Biochemist: An arginine stands out at this site, on a strand whose backbone pairs with an antibody loop. It belongs to the target, a YukD-family type VII secretion protein from Gemella.

The target sequence: MNTEYIDISLDFRKYIDKVVDIRVPNNMTVKELLKIIVESYGLPLEIKNPSIRVENFNVMLTGFSFLYSSQYVRNGSLLVVEKL

The starting antibody Fv: VH: QVQLVQSGAEVKKPGSSVKVSCKASGGTFSSLAISWVRQAPGQGLEYLGWIETYFGDIKYNEKFKGRVTITADKSTSTAYMELSSLRSEDTAVYYCARGRGIIVIFDLPLDYWGQGTMVTVSS VL: DVVMTQSPLSLPVTLGQPASISCRSSQSLVDSNGNTLLYWFQQRPGQSPRRLIYKVSNRASGVPDRFSGSGSGTDFTLKISRVEAEDVGVYYCMQLSLDISTFGQGTKLEIK

Co-folded model of the target and the binder:
Amino acid sequence: MNTEYIDISLDFRKYIDKVVDIRVPNNMTVKELLKIIVESYGLPLEIKNPSIRVENFNVMLTGFSFLYSSQYVRNGSLLVVEKL
Amino acid sequence: QVQLVQSGAEVKKPGSSVKVSCKASGGTFSSLAISWVRQAPGQGLEYLGWIETYFGDIKYNEKFKGRVTITADKSTSTAYMELSSLRSEDTAVYYCARGRGIIVIFDLPLDYWGQGTMVTVSS
Amino acid sequence: DVVMTQSPLSLPVTLGQPASISCRSSQSLVDSNGNTLLYWFQQRPGQSPRRLIYKVSNRASGVPDRFSGSGSGTDFTLKISRVEAEDVGVYYCMQLSLDISTFGQGTKLEIK
Repeated sequence: MNTEYIDISLDFRKYIDKVVDIRVPNNMTVKELLKIIVESYGLPLEIKNPSIRVENFNVMLTGFSFLYSSQYVRNGSLLVVEKL
Repeated sequence: QVQLVQSGAEVKKPGSSVKVSCKASGGTFSSLAISWVRQAPGQGLEYLGWIETYFGDIKYNEKFKGRVTITADKSTSTAYMELSSLRSEDTAVYYCARGRGIIVIFDLPLDYWGQGTMVTVSS
Repeated sequence: DVVMTQSPLSLPVTLGQPASISCRSSQSLVDSNGNTLLYWFQQRPGQSPRRLIYKVSNRASGVPDRFSGSGSGTDFTLKISRVEAEDVGVYYCMQLSLDISTFGQGTKLEIK
């Protein structure tokens, strides 16, 4: 089991004025993570085919991607929510 | 809106056990993350431990090692805290609160609290 | 364990006057993203604790704007600009940890 915890930010500002700071295990998919965040805040957002972009590297992850699948997703990363 | 409703007050003898429940309602809970905090009469807040149901992780305050058992039933959105080998100094109000787990959303820790459960340990 | 130390432990205040509560941690509360994981709670007499402030300075929903938090590193302050009768209670700071979070001893605010 290669679980690593990382401190990252999720930038939802394309959809709602919110940047969410979290500590998360990297063995979650983007879609799973976004669903949990939306549920926890009770946000009026539907998660369909999400994608995120790693800021400063312009690397895209789809909803099926595990966070560990990109070396650019690490402590201090800002993940911009591009699609829901 | 999220609500946490706890089980009722308990009077227990030393050496026995108590199990307090905490039911979450008013939201969609694909996972449950619940912290347990107690407060002896006239005293401050003391963190006991937490549980989250996504990976099934549990953490205990080492002060209580071996005496506290925290469990959850995801299907009923209910967490439980059991304290065994009760002593008179365990007399306290026991609170549950939301916002602990392996996914820590820094804006949300302990944002909702249960009403508290008074546990009295007397001989 | 991170030790949280509050001062004063007892704070008598005249209605309408400001109040200030200090909290110090035994080590820095800054995470790897630069977030400072310091939280404030209010407990009115006979009630459950209520979260007032998250991450040093952010007011929780429904918290009046007379409450403000500030500080950095290891030194933090909760201020009430004008104390009202409903503000009577005990105030706690807390540091957030993945393991076990810890609370300050509490500051009892009372009207003199």

How should I read the comparisons?

Structural biologist: The structures, and the effect of each change on binding, are computed rather than measured. HC and LC mark the antibody's heavy and light chains, each numbered sequentially, and residues without a prefix are the target's. Each mutant is made from and compared with the reference, the best design so far.

Biochemist: What happens with HC V104Y and HC F106R?

Structural biologist: HC V104 pairs backbones with R23, while HC F106 does so with D21 and lies against D21, I22 and R23. The changes are expected to hurt. The tyrosine keeps its backbone bond, but the arginine trades the phenylalanine's contacts for a salt bridge to D7, probably poor compensation for letting go of the strand.

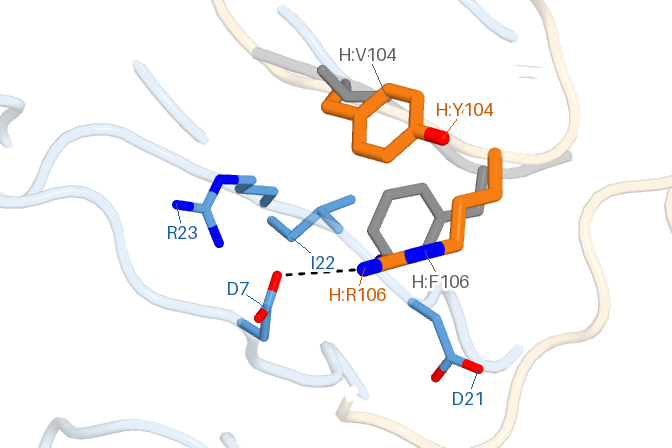
HC F106R and HC V104Y, with old side chains gray, new ones orange, and target D7, D21, I22 and R23 blue. Only one of the repeated predictions is pictured each time, with dashes for its possible hydrogen bonds; the discussion ignores those that don't recur across predictions.

Biochemist: And HC T28S with HC Y54F?

Structural biologist: HC T28 grazes E39, and HC Y54 rests on M28, E32 and I36. This mutant is predicted to be advantageous and becomes the reference. The serine sits more closely against E39, and the phenylalanine keeps the tyrosine's partners. Either change could be responsible.

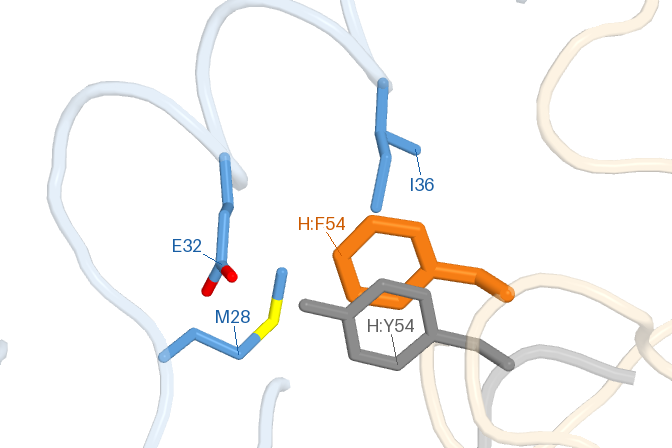
HC Y54F beside target M28, E32 and I36.

Biochemist: What about HC V104Y with HC F106I?

Structural biologist: The originals hold the strand at R23 and D21, and here HC F106 also reaches D7. Replacing them is expected to hurt badly. The isoleucine touches only D21, without the backbone bond, and HC I105 loses I22. A short, branched side chain may cover this strand poorly, though the tyrosine could share the blame.

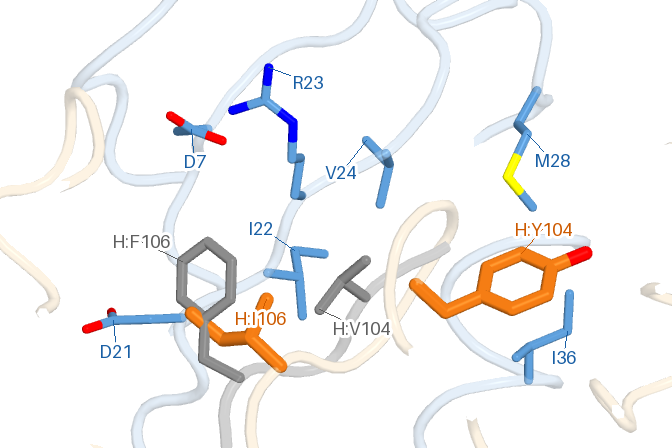
HC F106I and HC V104Y with target residues including D7, D21, I22 and R23.

Biochemist: How does HC A33G fare?

Structural biologist: HC A33 has no lasting contact with the target, yet the change is predicted to be very damaging. Nearby, the hydrogen bond to E39 moves from HC S30 to HC S31, and HC L32 meets S40. Glycine may loosen a loop that the alanine's methyl group helps position.

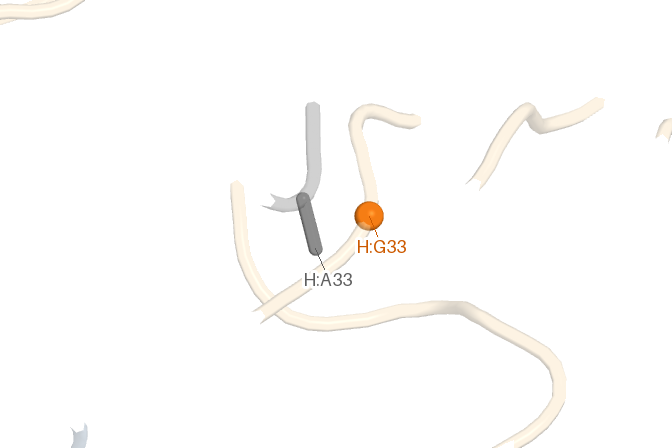
HC A33G, with no target residue close enough to draw.

Biochemist: What of LC D31E with LC N33K?

Structural biologist: LC D31 forms a salt bridge with R23, close to the like charge of D7. LC N33 bonds to the backbone of D7 and G76 and touches N75. The pair is expected to hurt. The lysine reaches further, to I8, S9 and S77, but the R23 bridge and D7 backbone bond disappear while the repulsion remains. Those losses may outweigh the gains.

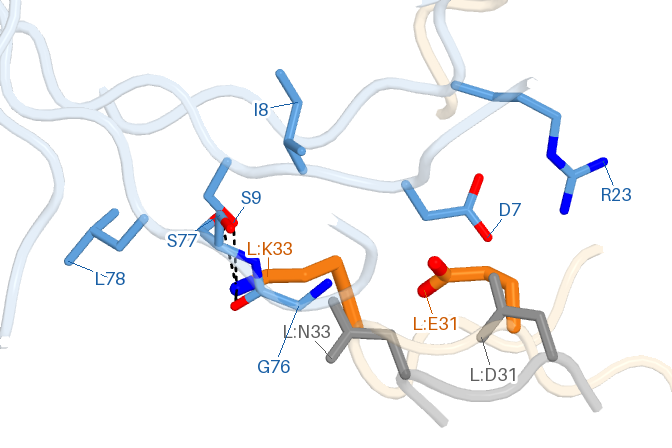
LC N33K and LC D31E near target D7, S9, R23 and G76, with the old binder laid onto the new pose.

Biochemist: And HC I58T with HC V104A?

Structural biologist: HC I58 makes no consistent target contact, and HC V104 has its backbone bond to R23. Together the changes are predicted to be highly damaging. That bond survives, so the contacts don't explain it. Both side chains shrink, perhaps removing support within the antibody.

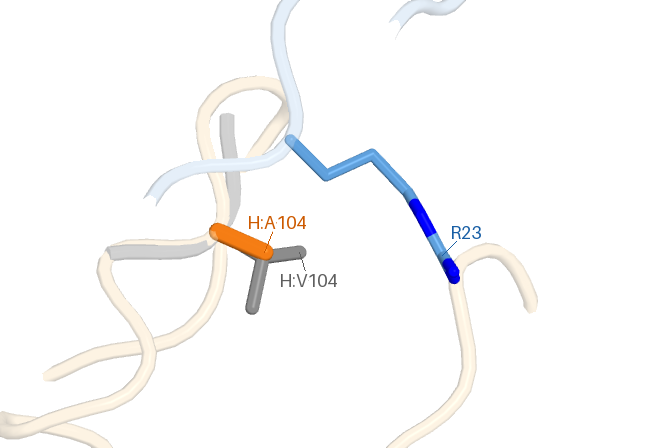
HC V104A beside target R23.

Biochemist: Suppose HC V104Y comes with LC S32D?

Structural biologist: HC V104 pairs with R23, while LC S32 only brushes N75. This is expected to hurt considerably. The tyrosine keeps the pairing and leans on R23, but the aspartate finds no stable partner and LC N33 loses its bond to the D7 backbone. Extra negative charge near D7 may be unwelcome, as may the tyrosine's bulk.

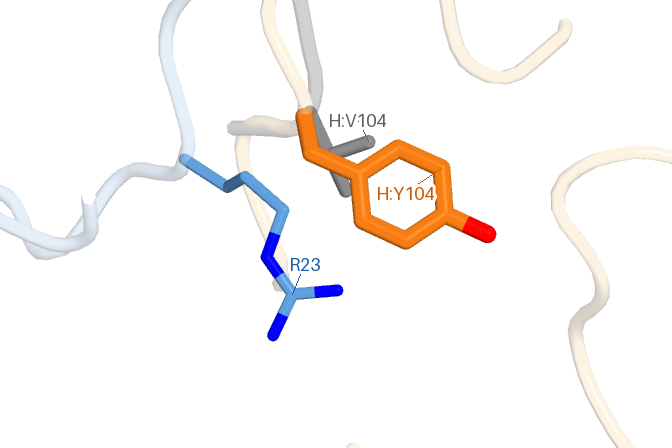
HC V104Y beside target R23.

Biochemist: What do HC S28R and HC R98M do?

Structural biologist: HC S28 touches E39, and HC R98 donates a hydrogen bond to the S40 backbone. The combination is predicted to be severely damaging. No reliable bound arrangement emerges, so the new contacts are unknown. Methionine cannot donate that bond, which is one possible cause.

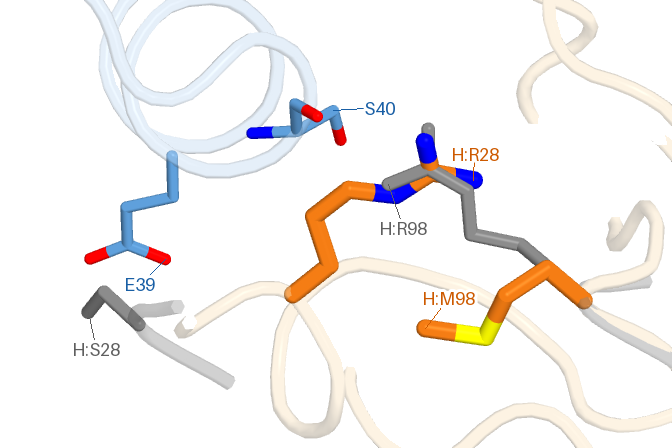
HC S28R and HC R98M near target E39 and S40, with the mutant laid onto the reference pose.

Biochemist: How about HC I102L with HC L108F?

Structural biologist: HC I102 lies against Y5 and P25, and HC L108 against S40 and Y41. These changes are expected to hurt a great deal. The new leucine keeps only Y5. The phenylalanine retains both partners, but neighbouring HC D107 loses its hold on Y41, hydrogen bond included, possibly because the larger ring crowds it.

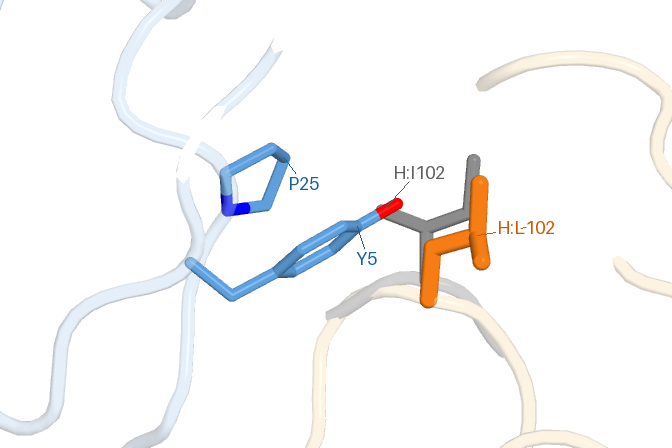
HC I102L beside target Y5 and P25.

Biochemist: And HC R98Y with LC N33Y?

Structural biologist: Both originals bond to the target's backbone, HC R98 at S40 and LC N33 at D7 and G76. The tyrosines are predicted to be very damaging. The antibody's placement becomes too uncertain to read contacts, though bulky rings may be unable to reproduce those bonds.

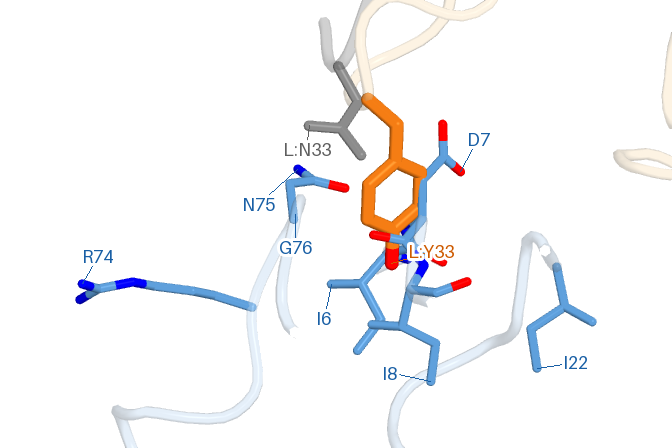
LC N33Y near target D7, N75 and G76, with the mutant laid onto the reference pose.

Biochemist: What if HC A33G accompanies HC F54Y?

Structural biologist: HC A33 has no regular partner on the target, whereas HC F54 covers M28, E32 and I36. This combination is expected to hurt greatly. The tyrosine keeps only I36, and HC S30 again loses its bond to E39. The glycine carries a large penalty alone, so this says little about the tyrosine.

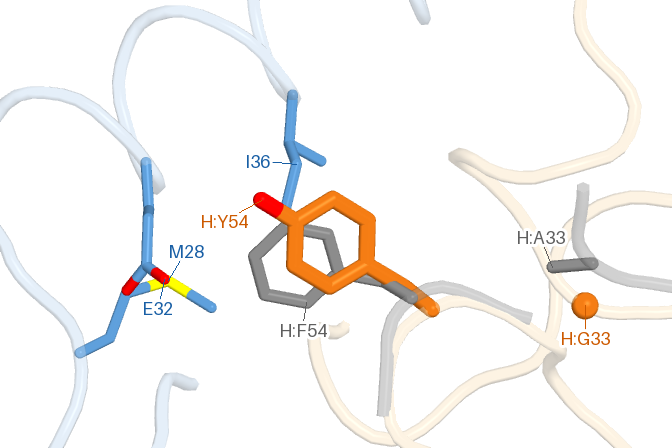
HC F54Y and HC A33G with target M28, E32 and I36.

Biochemist: How do HC F54I and HC F106M compare?

Structural biologist: HC F54 spans M28, E32 and I36, and HC F106 spans D7 and D21 through R23. Losing both rings is predicted to be highly damaging. The methionine preserves the old contacts, while the isoleucine reaches only I36. That points toward the isoleucine, although methionine may fit less well than a flat ring.

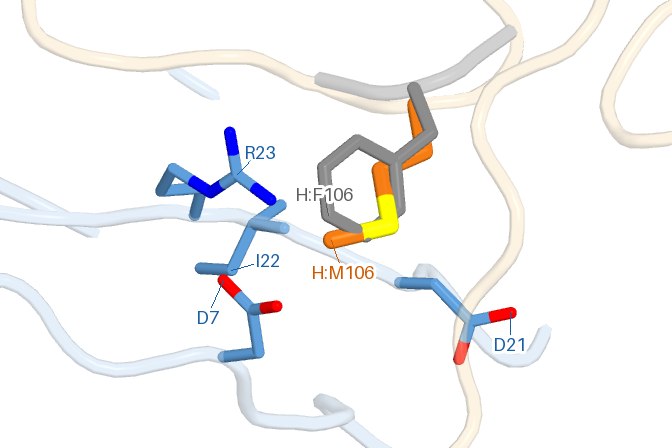
HC F106M beside target D7, D21, I22 and R23.

Biochemist: And HC F55L with HC I58T?

Structural biologist: HC F55 sits on P25 and M28, and HC I58 has no persistent contact. The pair is expected to hurt severely. Neither new residue settles against the target. Leucine may be too short to replace the ring, but the threonine's share is unresolved.

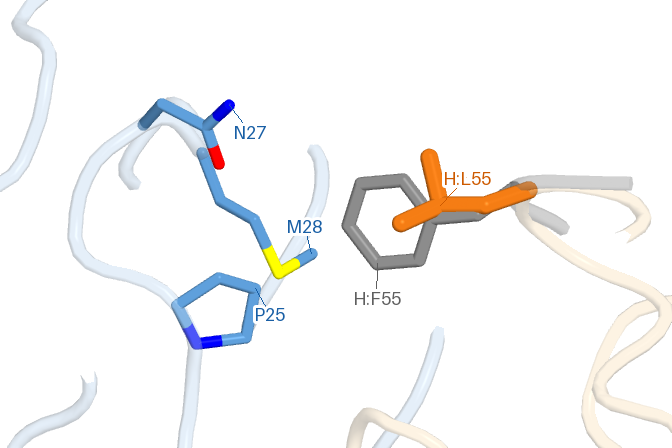
HC F55L beside target P25, N27 and M28.

Biochemist: What about HC R100T with HC I102P?

Structural biologist: HC R100 lacks a stable target contact, and HC I102 touches Y5 and P25. These changes are expected to help, and this mutant becomes the reference. The threonine gains no partner, the proline touches only Y5, and HC S30 loses its bond to E39, so contacts don't explain the gain. Proline might stiffen the loop in a useful shape, or removing the arginine might matter.

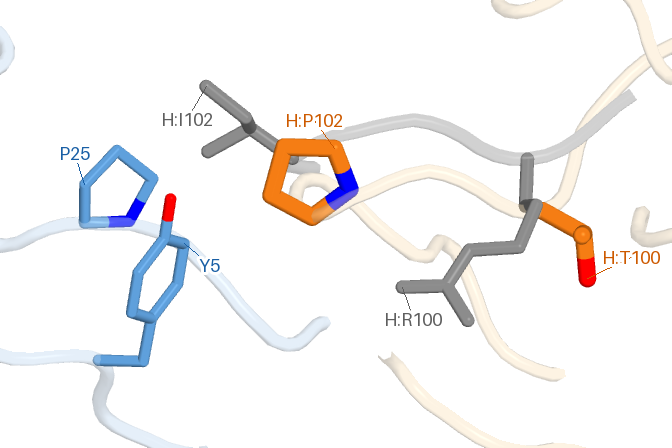
HC I102P and HC R100T with target Y5 and P25.

Biochemist: What does HC F54Y do by itself here?

Structural biologist: HC F54 rests on M28, E32 and I36. Restoring tyrosine is predicted to be advantageous, and it is carried into the reference. The ring gives up I36 but keeps M28 and E32, and a hydrogen bond to E32 appears. The hydroxyl probably suits the acidic edge of this hydrophobic patch, at least in this background.

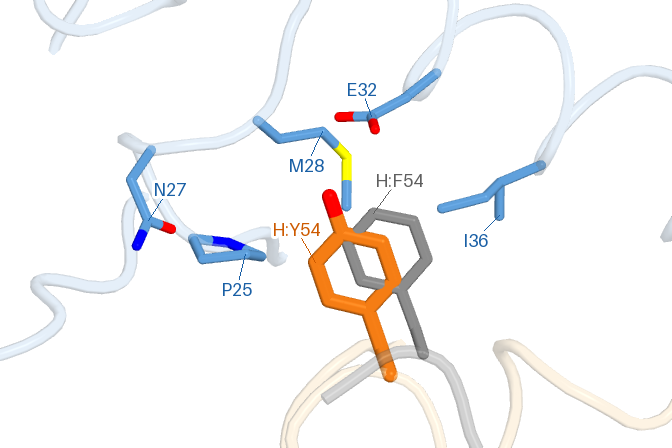
HC F54Y with target residues including M28, E32 and I36.

Biochemist: And HC F55L alone?

Structural biologist: HC F55 now lies against P25 and N27. The change is expected to hurt. Leucine merely skims Y5 and P25, and the salt bridge from LC K55 to D21 is lost. The broader ring seems to fill this spot better.

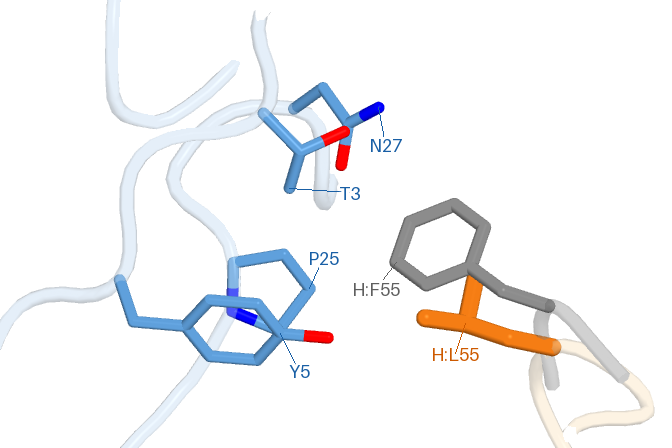
HC F55L beside target T3, Y5, P25 and N27.

Biochemist: How does HC D107F fare?

Structural biologist: HC D107 hydrogen-bonds to Y41. Phenylalanine there is predicted to be severely damaging. The complex cannot be placed with confidence, but a large nonpolar ring cannot make that bond and may also disturb the loop.

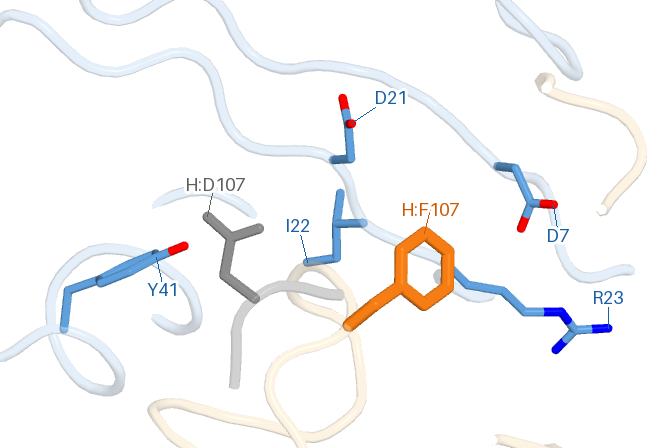
HC D107F with target D7, D21, I22, R23 and Y41, with the mutant laid onto the reference pose.

Biochemist: Which design comes out best overall?

Structural biologist: The one carrying HC T28S, HC R100T and HC I102P, with HC Y54 as at the start. Its predicted binding is far better than the starting antibody's.

Its sequence: VH: QVQLVQSGAEVKKPGSSVKVSCKASGGSFSSLAISWVRQAPGQGLEYLGWIETYFGDIKYNEKFKGRVTITADKSTSTAYMELSSLRSEDTAVYYCARGTGPIVIFDLPLDYWGQGTMVTVSS VL: DVVMTQSPLSLPVTLGQPASISCRSSQSLVDSNGNTLLYWFQQRPGQSPRRLIYKVSNRASGVPDRFSGSGSGTDFTLKISRVEAEDVGVYYCMQLSLDISTFGQGTKLEIK

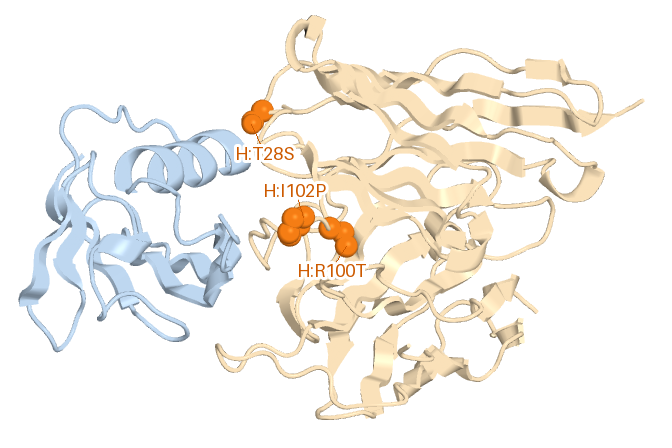
The whole final complex, with the target pale blue, the binder pale orange, and side chains that differ from the start as orange spheres.

Biochemist: So what does this target want from a binder?

Structural biologist: The predictions favor a heavy-chain loop that pairs with the target's strand, through the backbones of HC V104 at R23 and HC F106 at D21. Valine and phenylalanine are preferred there, although their replacements always come with other changes. Beside them, hydrophobic HC I105 covers I22, I37 and Y41, and HC L108 meets S40 and Y41. Threonine at HC 100 and proline at HC 102 are favored as a pair.

Around that core, they favor aromatic rings, with HC F55 over P25 and HC Y54 against M28, offering its hydroxyl to E32. Polar anchors complete the modelled site: HC D107 bonds to Y41, HC R98 bonds to the S40 backbone, LC K55 bridges to D21, and small polar LC S32 and LC N33 sit by D7.

Single changes argue against glycine at HC 33, leucine at HC 55 and phenylalanine at HC 107. Paired changes suggest, less directly, avoiding threonine at HC 58, replacement of HC R98, and extra bulk or charge near D7. New contacts alone don't ensure better predicted binding, and residues away from the target can matter, probably by shaping the loops that reach it.